# Nanobody substitutions against an Archaeoglobus fulgidus DUF1905 protein

The target is a DUF1905 domain-containing protein from Archaeoglobus fulgidus.

Target sequence: MKIVKPGRIWYKRTKKGELIPEKLLVDLPRTLSGKYSSVHAEIVYHGGSLLREGTVWNEKTAEVYIPVSIAKEMPGDEVEAEIQANGGELKVRFVVR

Starting nanobody, numbered sequentially along the chain: QVQLQESGGGLVQAGGSLRLSCTVSGRTLSTDYTGWFRQAAGKGREFVAAMSRNGKETYHTDSVKGRFTISKDSAKNTMYLQMNSLKPEDTAVYYCAHEYNLIYDGIEYFEVNWGQGTQVTVSS

The two are predicted to dock like this:
Amino acid sequence: MKIVKPGRIWYKRTKKGELIPEKLLVDLPRTLSGKYSSVHAEIVYHGGSLLREGTVWNEKTAEVYIPVSIAKEMPGDEVEAEIQANGGELKVRFVVR
Amino acid sequence: QVQLQESGGGLVQAGGSLRLSCTVSGRTLSTDYTGWFRQAAGKGREFVAAMSRNGKETYHTDSVKGRFTISKDSAKNTMYLQMNSLKPEDTAVYYCAHEYNLIYDGIEYFEVNWGQGTQVTVSS
Repeated sequence: MKIVKPGRIWYKRTKKGELIPEKLLVDLPRTLSGKYSSVHAEIVYHGGSLLREGTVWNEKTAEVYIPVSIAKEMPGDEVEAEIQANGGELKVRFVVR
Repeated sequence: QVQLQESGGGLVQAGGSLRLSCTVSGRTLSTDYTGWFRQAAGKGREFVAAMSRNGKETYHTDSVKGRFTISKDSAKNTMYLQMNSLKPEDTAVYYCAHEYNLIYDGIEYFEVNWGQGTQVTVSS
């Protein structure tokens, strides 16, 4: 089953005052809430894509940290999250536009 | 809802100056900072400058320090970015940003609302 929902970008401010994208998040549908502690994430952006392990916190939110090497290359503020559960695995493909 | 509208972009020769404006309208939900980002063709959107809510603290990315100045006029509900000594590397779409702070697990994070963008092109 594949579910598509809007995702979010959370930023952090550096000690020098810069605002840098730090992580991508999506709230899981109720049917998947509480069933997973980790997520296999794919981050898709203008510069390409990469796979990264993320976590599920508060029993309902899947998140993945954005590698510092690509953080300043993230294209914009639109995030689409494609959520798939397959047996014991939770996968989320974050498309950042 | 908060709406942001940029203006003041255009074509300018290297060494020149431009002043960008961002007019804010609608209800403000919650803000920590106002700021500017930019996005060059084929690149990600990068932070340029920010100003604290009370206007007393400003931040600028290293590549624009001493050249760009962020300011605001609360009576006109308008933010500004004064850009001096422009370089071809400053060519980008510039977006004004309305930042919302969030505290999670003792850590401060932010979400951002964006304007539509205004193109700045600096020719050599």

Every structure and binding effect described here is a computational prediction, not a measurement.

## CDR3 around target W10

Y109M is flagged for a predicted loss of affinity against the incumbent, the best design so far, which here is the starting nanobody. In the binder's CDR3, Y109 lies against target W10, K12 and K23. The mutant docks differently, with M109 beside target I20 and V68. A flexible methionine may be a poor replacement for a flat ring among tryptophan and lysine side chains.

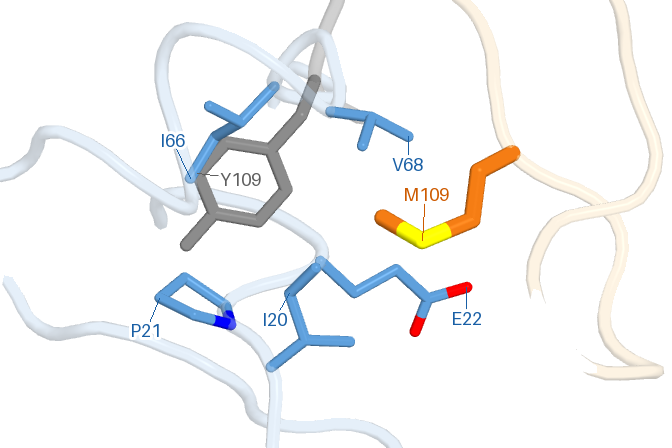
Y109M near target I20, E22 and V68, with the old binder overlaid on the new pose (old side chain gray, new orange, target residues blue). Only one of the repeated predictions is pictured each time, with dashes for its possible hydrogen bonds; the discussion ignores those that don't recur across predictions.

In brief, the prediction for Y104H/E111I is much worse. In the incumbent, Y104 rests on target W10 and W57, while E111 forms a salt bridge with target R8 and a hydrogen bond to W10. The mutant has no reliable docking mode. Isoleucine can make neither polar interaction, a plausible cause, although the histidine may also contribute.

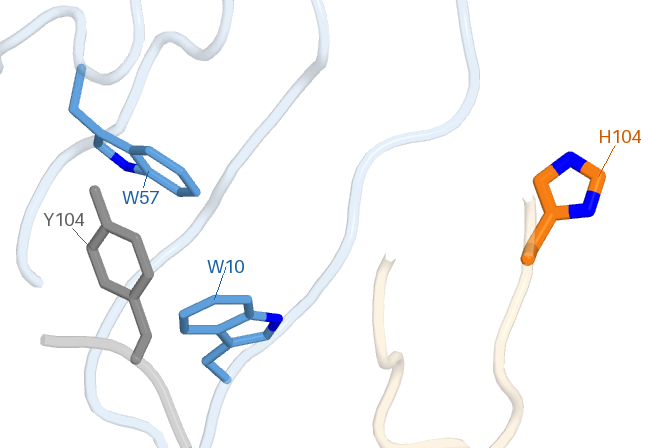
Y104H, overlaid on the incumbent's pose, with target W10 and W57.

## Position 110 and the target strand

Engineered into the incumbent, F110L is predicted to loosen binding greatly. Binder F110 makes a backbone-to-backbone hydrogen bond with a target strand at Y11, and its ring touches Y11 and L19. With leucine, the nanobody cannot be placed with confidence. Leucine is hydrophobic and has the same backbone groups, so the site appears to need the size or flatness of an aromatic ring.

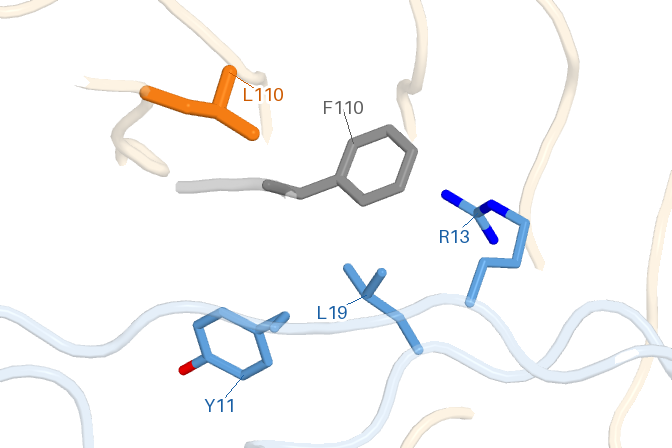
F110L, overlaid on the incumbent's pose, with target Y11, R13 and L19.

Mutant L102V/F110L is classed as strongly affinity-lowering in the model. Binder L102 normally leans on target W10, and valine has a shorter reach. No dependable complex emerges, but F110L does that alone, so little can be learned about valine.

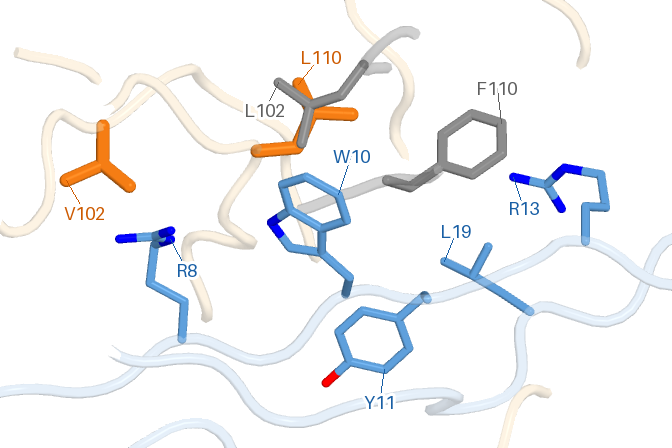
L102V/F110L, overlaid on the incumbent's pose, with target W10, Y11 and L19.

If Y104F/F110L is introduced, the target is expected to find the nanobody a far looser partner. Y104F removes only a hydroxyl from the ring that meets target W10 and W57. The pose is again unresolved, so keeping that ring does not compensate for leucine at binder position 110.

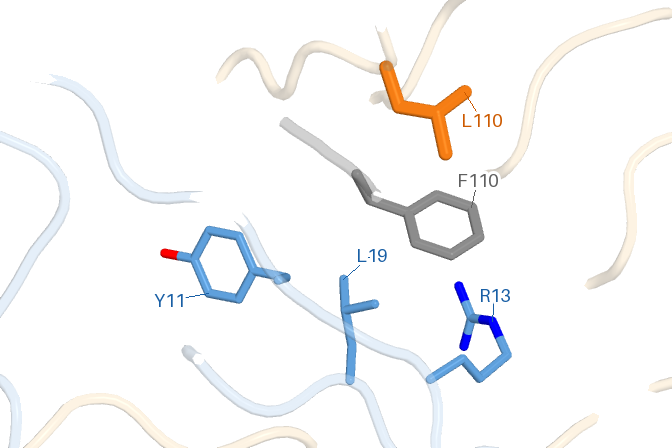
F110L in the Y104F/F110L mutant, overlaid on the incumbent's pose, with target Y11, R13 and L19.

F110P is flagged for a large predicted loss of affinity. Proline removes the aromatic contact with target Y11 and L19, constrains the backbone and lacks an amide hydrogen to donate. Any of these could disturb the pairing with the target strand, and no convincing pose is found.

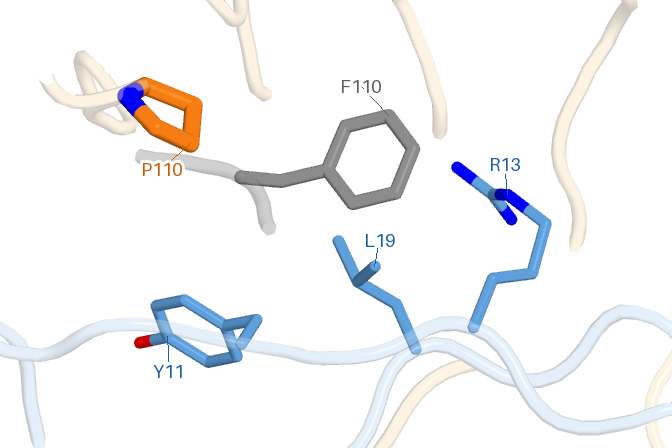
F110P, overlaid on the incumbent's pose, with target Y11, R13 and L19.

## Positions 102 and 104 beside the target tryptophans

In a word, the prediction for L102I/Y104T is better, and this mutant becomes the incumbent. I102 keeps the hydrophobic contact with target W10, whereas the small T104 only grazes W10 and W57. In CDR2, binder Y59 gains a contact with target R13. These changes do not clearly explain the gain, and neither substitution can be credited separately, but position 104 evidently need not be aromatic.

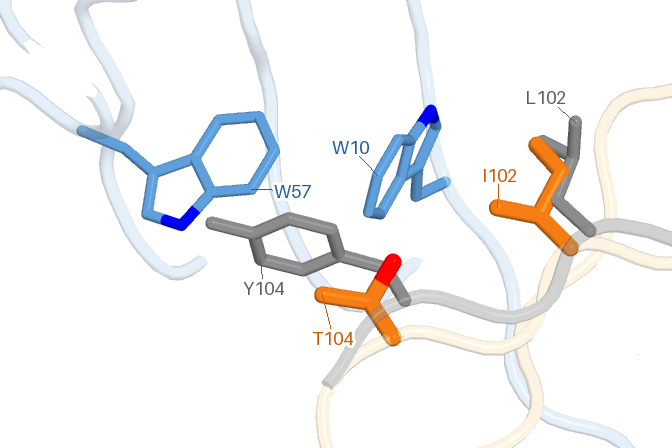
L102I/Y104T with target W10 and W57.

Built into the new incumbent, I102N/Y109T is predicted to weaken binding sharply. Both original side chains lie on target W10, and Y109 also reaches target K12 and K23. The mutant has no credible binding mode, perhaps because two small polar residues cover the indole ring poorly. Their separate effects are unknown.

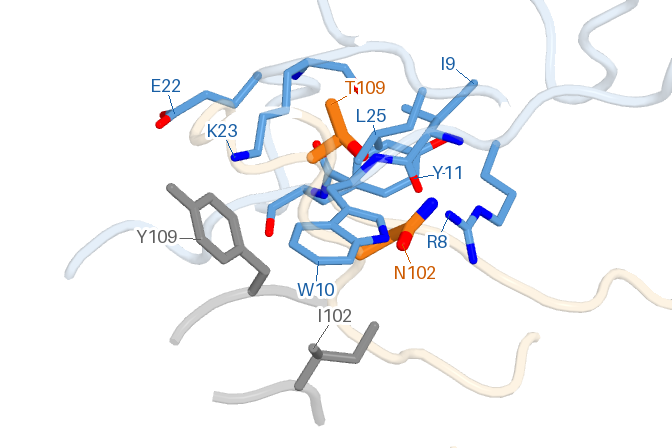
I102N/Y109T, overlaid on the incumbent's pose, with target W10, E22 and K23.

Mutant T104R is classed as affinity-enhancing in the model and is carried forward. Where threonine hardly reached the target, arginine lies against W10 and W57 and forms a salt bridge with E63. Its long chain and flat, charged tip suit aromatic rings with an acid nearby, which seems to outweigh the like charge of target K23.

The binder's framework also gains contacts: R45 makes a backbone hydrogen bond with target M74, F47 touches target L19, and T61 hydrogen-bonds to target E18. Binder Y109 loses its contact with target K12.

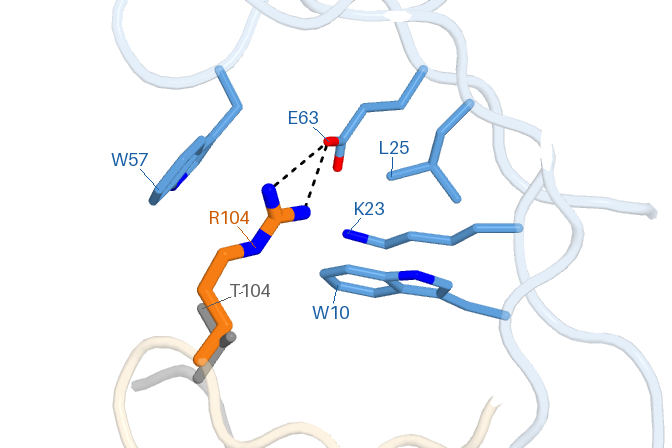
T104R with target W10, K23, W57 and E63.

## CDR1 and the base of CDR3

If L29S/F110Y is introduced, the target is expected to find a tighter partner, and this mutant takes over as incumbent. Position 29, in CDR1, makes no consistent target contact as leucine or serine. Y110 retains the backbone bond to target Y11 and the contact with L19, in keeping with a need for an aromatic ring.

Elsewhere, binder Y33 gains a contact with target R13 and binder D105 a hydrogen bond to target W57, while binder Y109 and W114 lose contact with target E22 and D77, respectively. The substituted residues show no new contacts to explain the improvement, and either could be responsible.

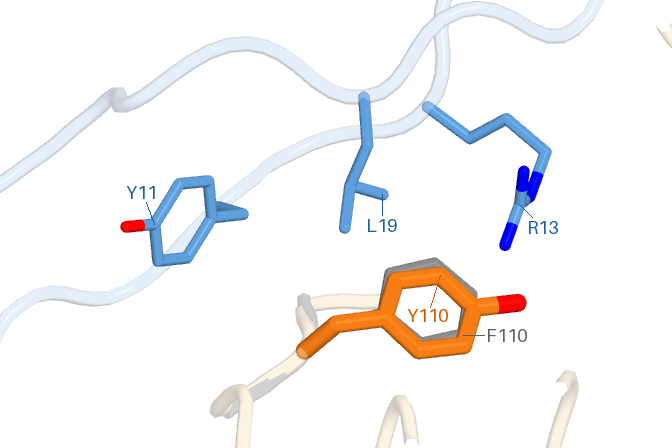
F110Y in the L29S/F110Y mutant, with target Y11, R13 and L19.

## The middle of CDR3

I102H/R104T is flagged for a large predicted drop in affinity. The incumbent covers target W10 with both side chains and pairs R104 with target E63, but neither replacement stays in contact with the target. The pose shifts, and the binder's F47, T61 and D105 lose their interactions with target L19, E18 and W57, respectively. Since T104 is tolerated beside I102, the more polar histidine probably adds to the damage.

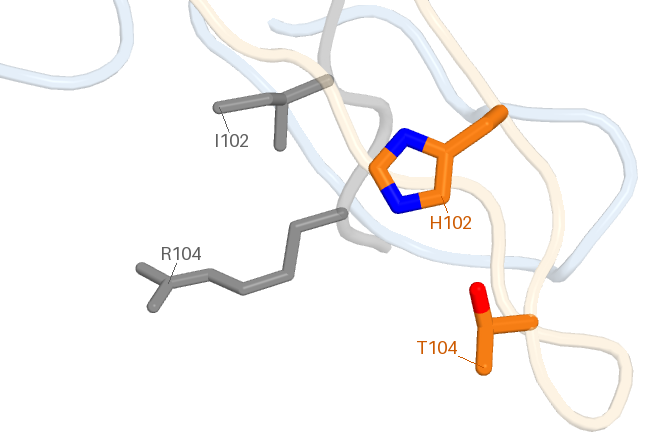
I102H/R104T, with the old binder overlaid on the new pose and no target residue close enough to draw.

The predicted verdict on I102G/R104T is far worse. Glycine removes the side chain that meets target W10 and makes the loop more flexible, while threonine gives up the salt bridge to target E63. No trustworthy pose remains, which is consistent with position 102 needing a hydrophobic side chain.

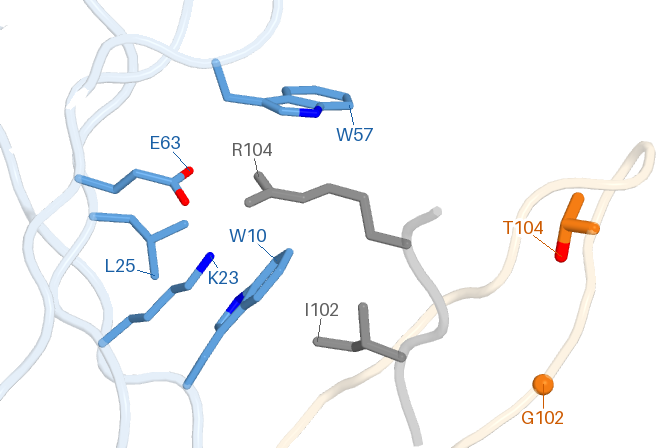
I102G/R104T, overlaid on the incumbent's pose, with target W10, W57 and E63.

Engineered into the incumbent, I102L/I107T is predicted to leave binding about the same, and it is not adopted. Leucine sits on target W10 as isoleucine does, and binder position 107 only brushes target K12 before and after. The hydrogen bond from binder D105 to target W57 disappears with little apparent cost. Either isomer seems to serve at position 102.

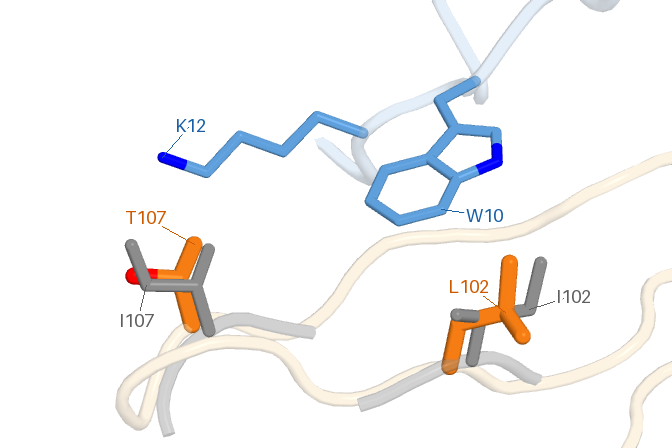
I102L/I107T with target W10 and K12.

Mutant R104T/I107T is classed as affinity-lowering in the model. T104 makes only glancing contact with target W10 and none with W57 or E63, while T107 remains marginal at target K12. Binder D105 loses its bond to target W57, and binder Y109 picks up target E22. Because I107T is tolerated in the preceding mutant and T104R helps by itself, losing the arginine is the likely cause.

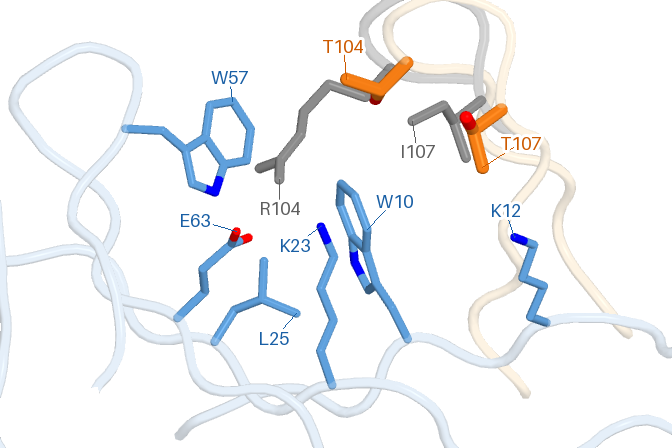
R104T/I107T with target W10, K12, W57 and E63.

## CDR3 and CDR2 along the target strands

If Y110G is introduced, the target is expected to find a much looser partner. Glycine could in principle keep the backbone bond to target Y11, but it has no side chain to set against L19, and the complex can no longer be modelled with confidence. The ring may help hold this backbone in place.

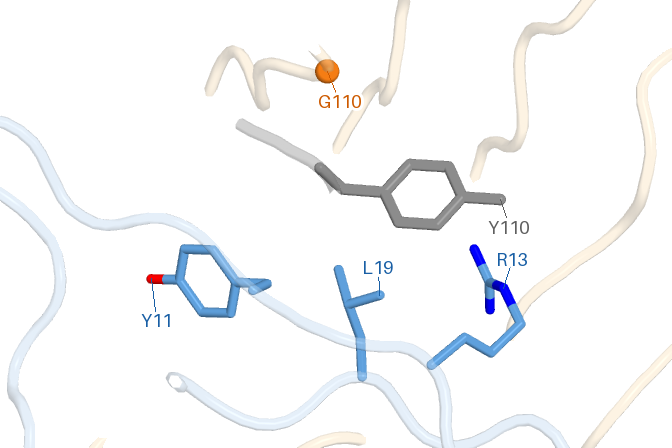
Y110G, overlaid on the incumbent's pose, with target Y11, R13 and L19.

Y59S/Y109R is flagged for a large predicted loss of affinity, and the incumbent stands. In CDR2, S59 gives up the tyrosine's contact with target R13 but stays against G17 and hydrogen-bonds to its backbone. R109 keeps target W10 and K12, loses K23 and forms a salt bridge with E22.

Binder Y110 and W114 gain contacts with target R13 and D77, respectively, but binder F47 leaves target G17, and binder D62 approaches the like-charged target E18. The new polar bonds apparently cannot make up for this repulsion and the two lost rings, although the blame cannot be divided between the substitutions.

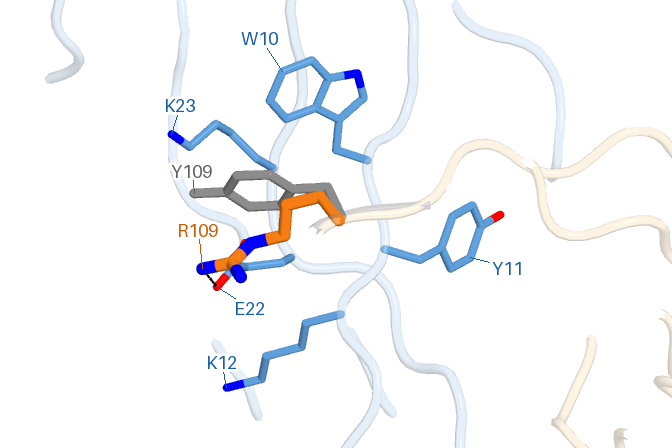
Y109R in the Y59S/Y109R mutant, with target W10, K12, E22 and K23.

## The complex as a whole

The best design carries L29S/L102I/Y104R/F110Y. It is predicted to bind far better than the starting nanobody, with a confidently modelled interface.

Final sequence: QVQLQESGGGLVQAGGSLRLSCTVSGRTSSTDYTGWFRQAAGKGREFVAAMSRNGKETYHTDSVKGRFTISKDSAKNTMYLQMNSLKPEDTAVYYCAHEYNIIRDGIEYYEVNWGQGTQVTVSS

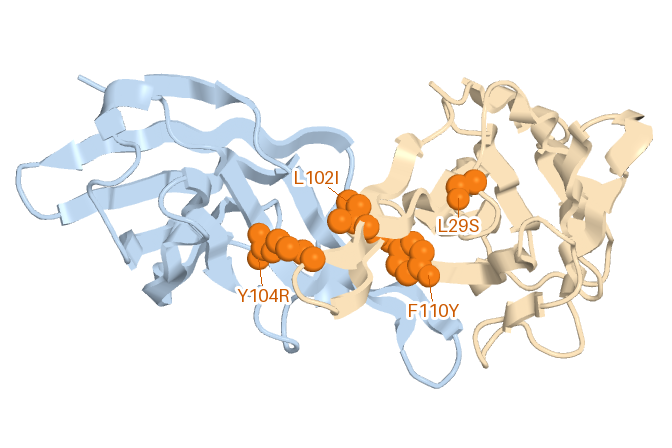
The final complex, with the target pale blue, the binder pale orange and side chains that differ from the start as orange spheres.

## What the target wants from a binder

The predictions favor a CDR3 that pairs with the target backbone at Y11 and surrounds target W10. Binder position 110 calls for an aromatic ring, tyrosine or phenylalanine, against target L19. Position 102 suits isoleucine or leucine on W10. Position 104 does best with arginine, which spans target W10 and W57 and reaches E63. Tyrosine is favored at binder position 109, while position 107 appears more forgiving.

The modelled interface also includes salt bridges from binder E111, E99, D62 and R45 to target R8, R13, K16 and D77, respectively, with binder F37 and F47 on target L19 and binder Y59 on target R13 and G17. None of these binder residues is tested alone, so retaining them is the cautious choice.

The predictions argue against leucine, proline or glycine at binder position 110 and methionine at 109. They also disfavor polar residues or glycine at 102, though that evidence comes only from double mutants. A new salt bridge is most promising when, as with R104, it comes with added packing against the target.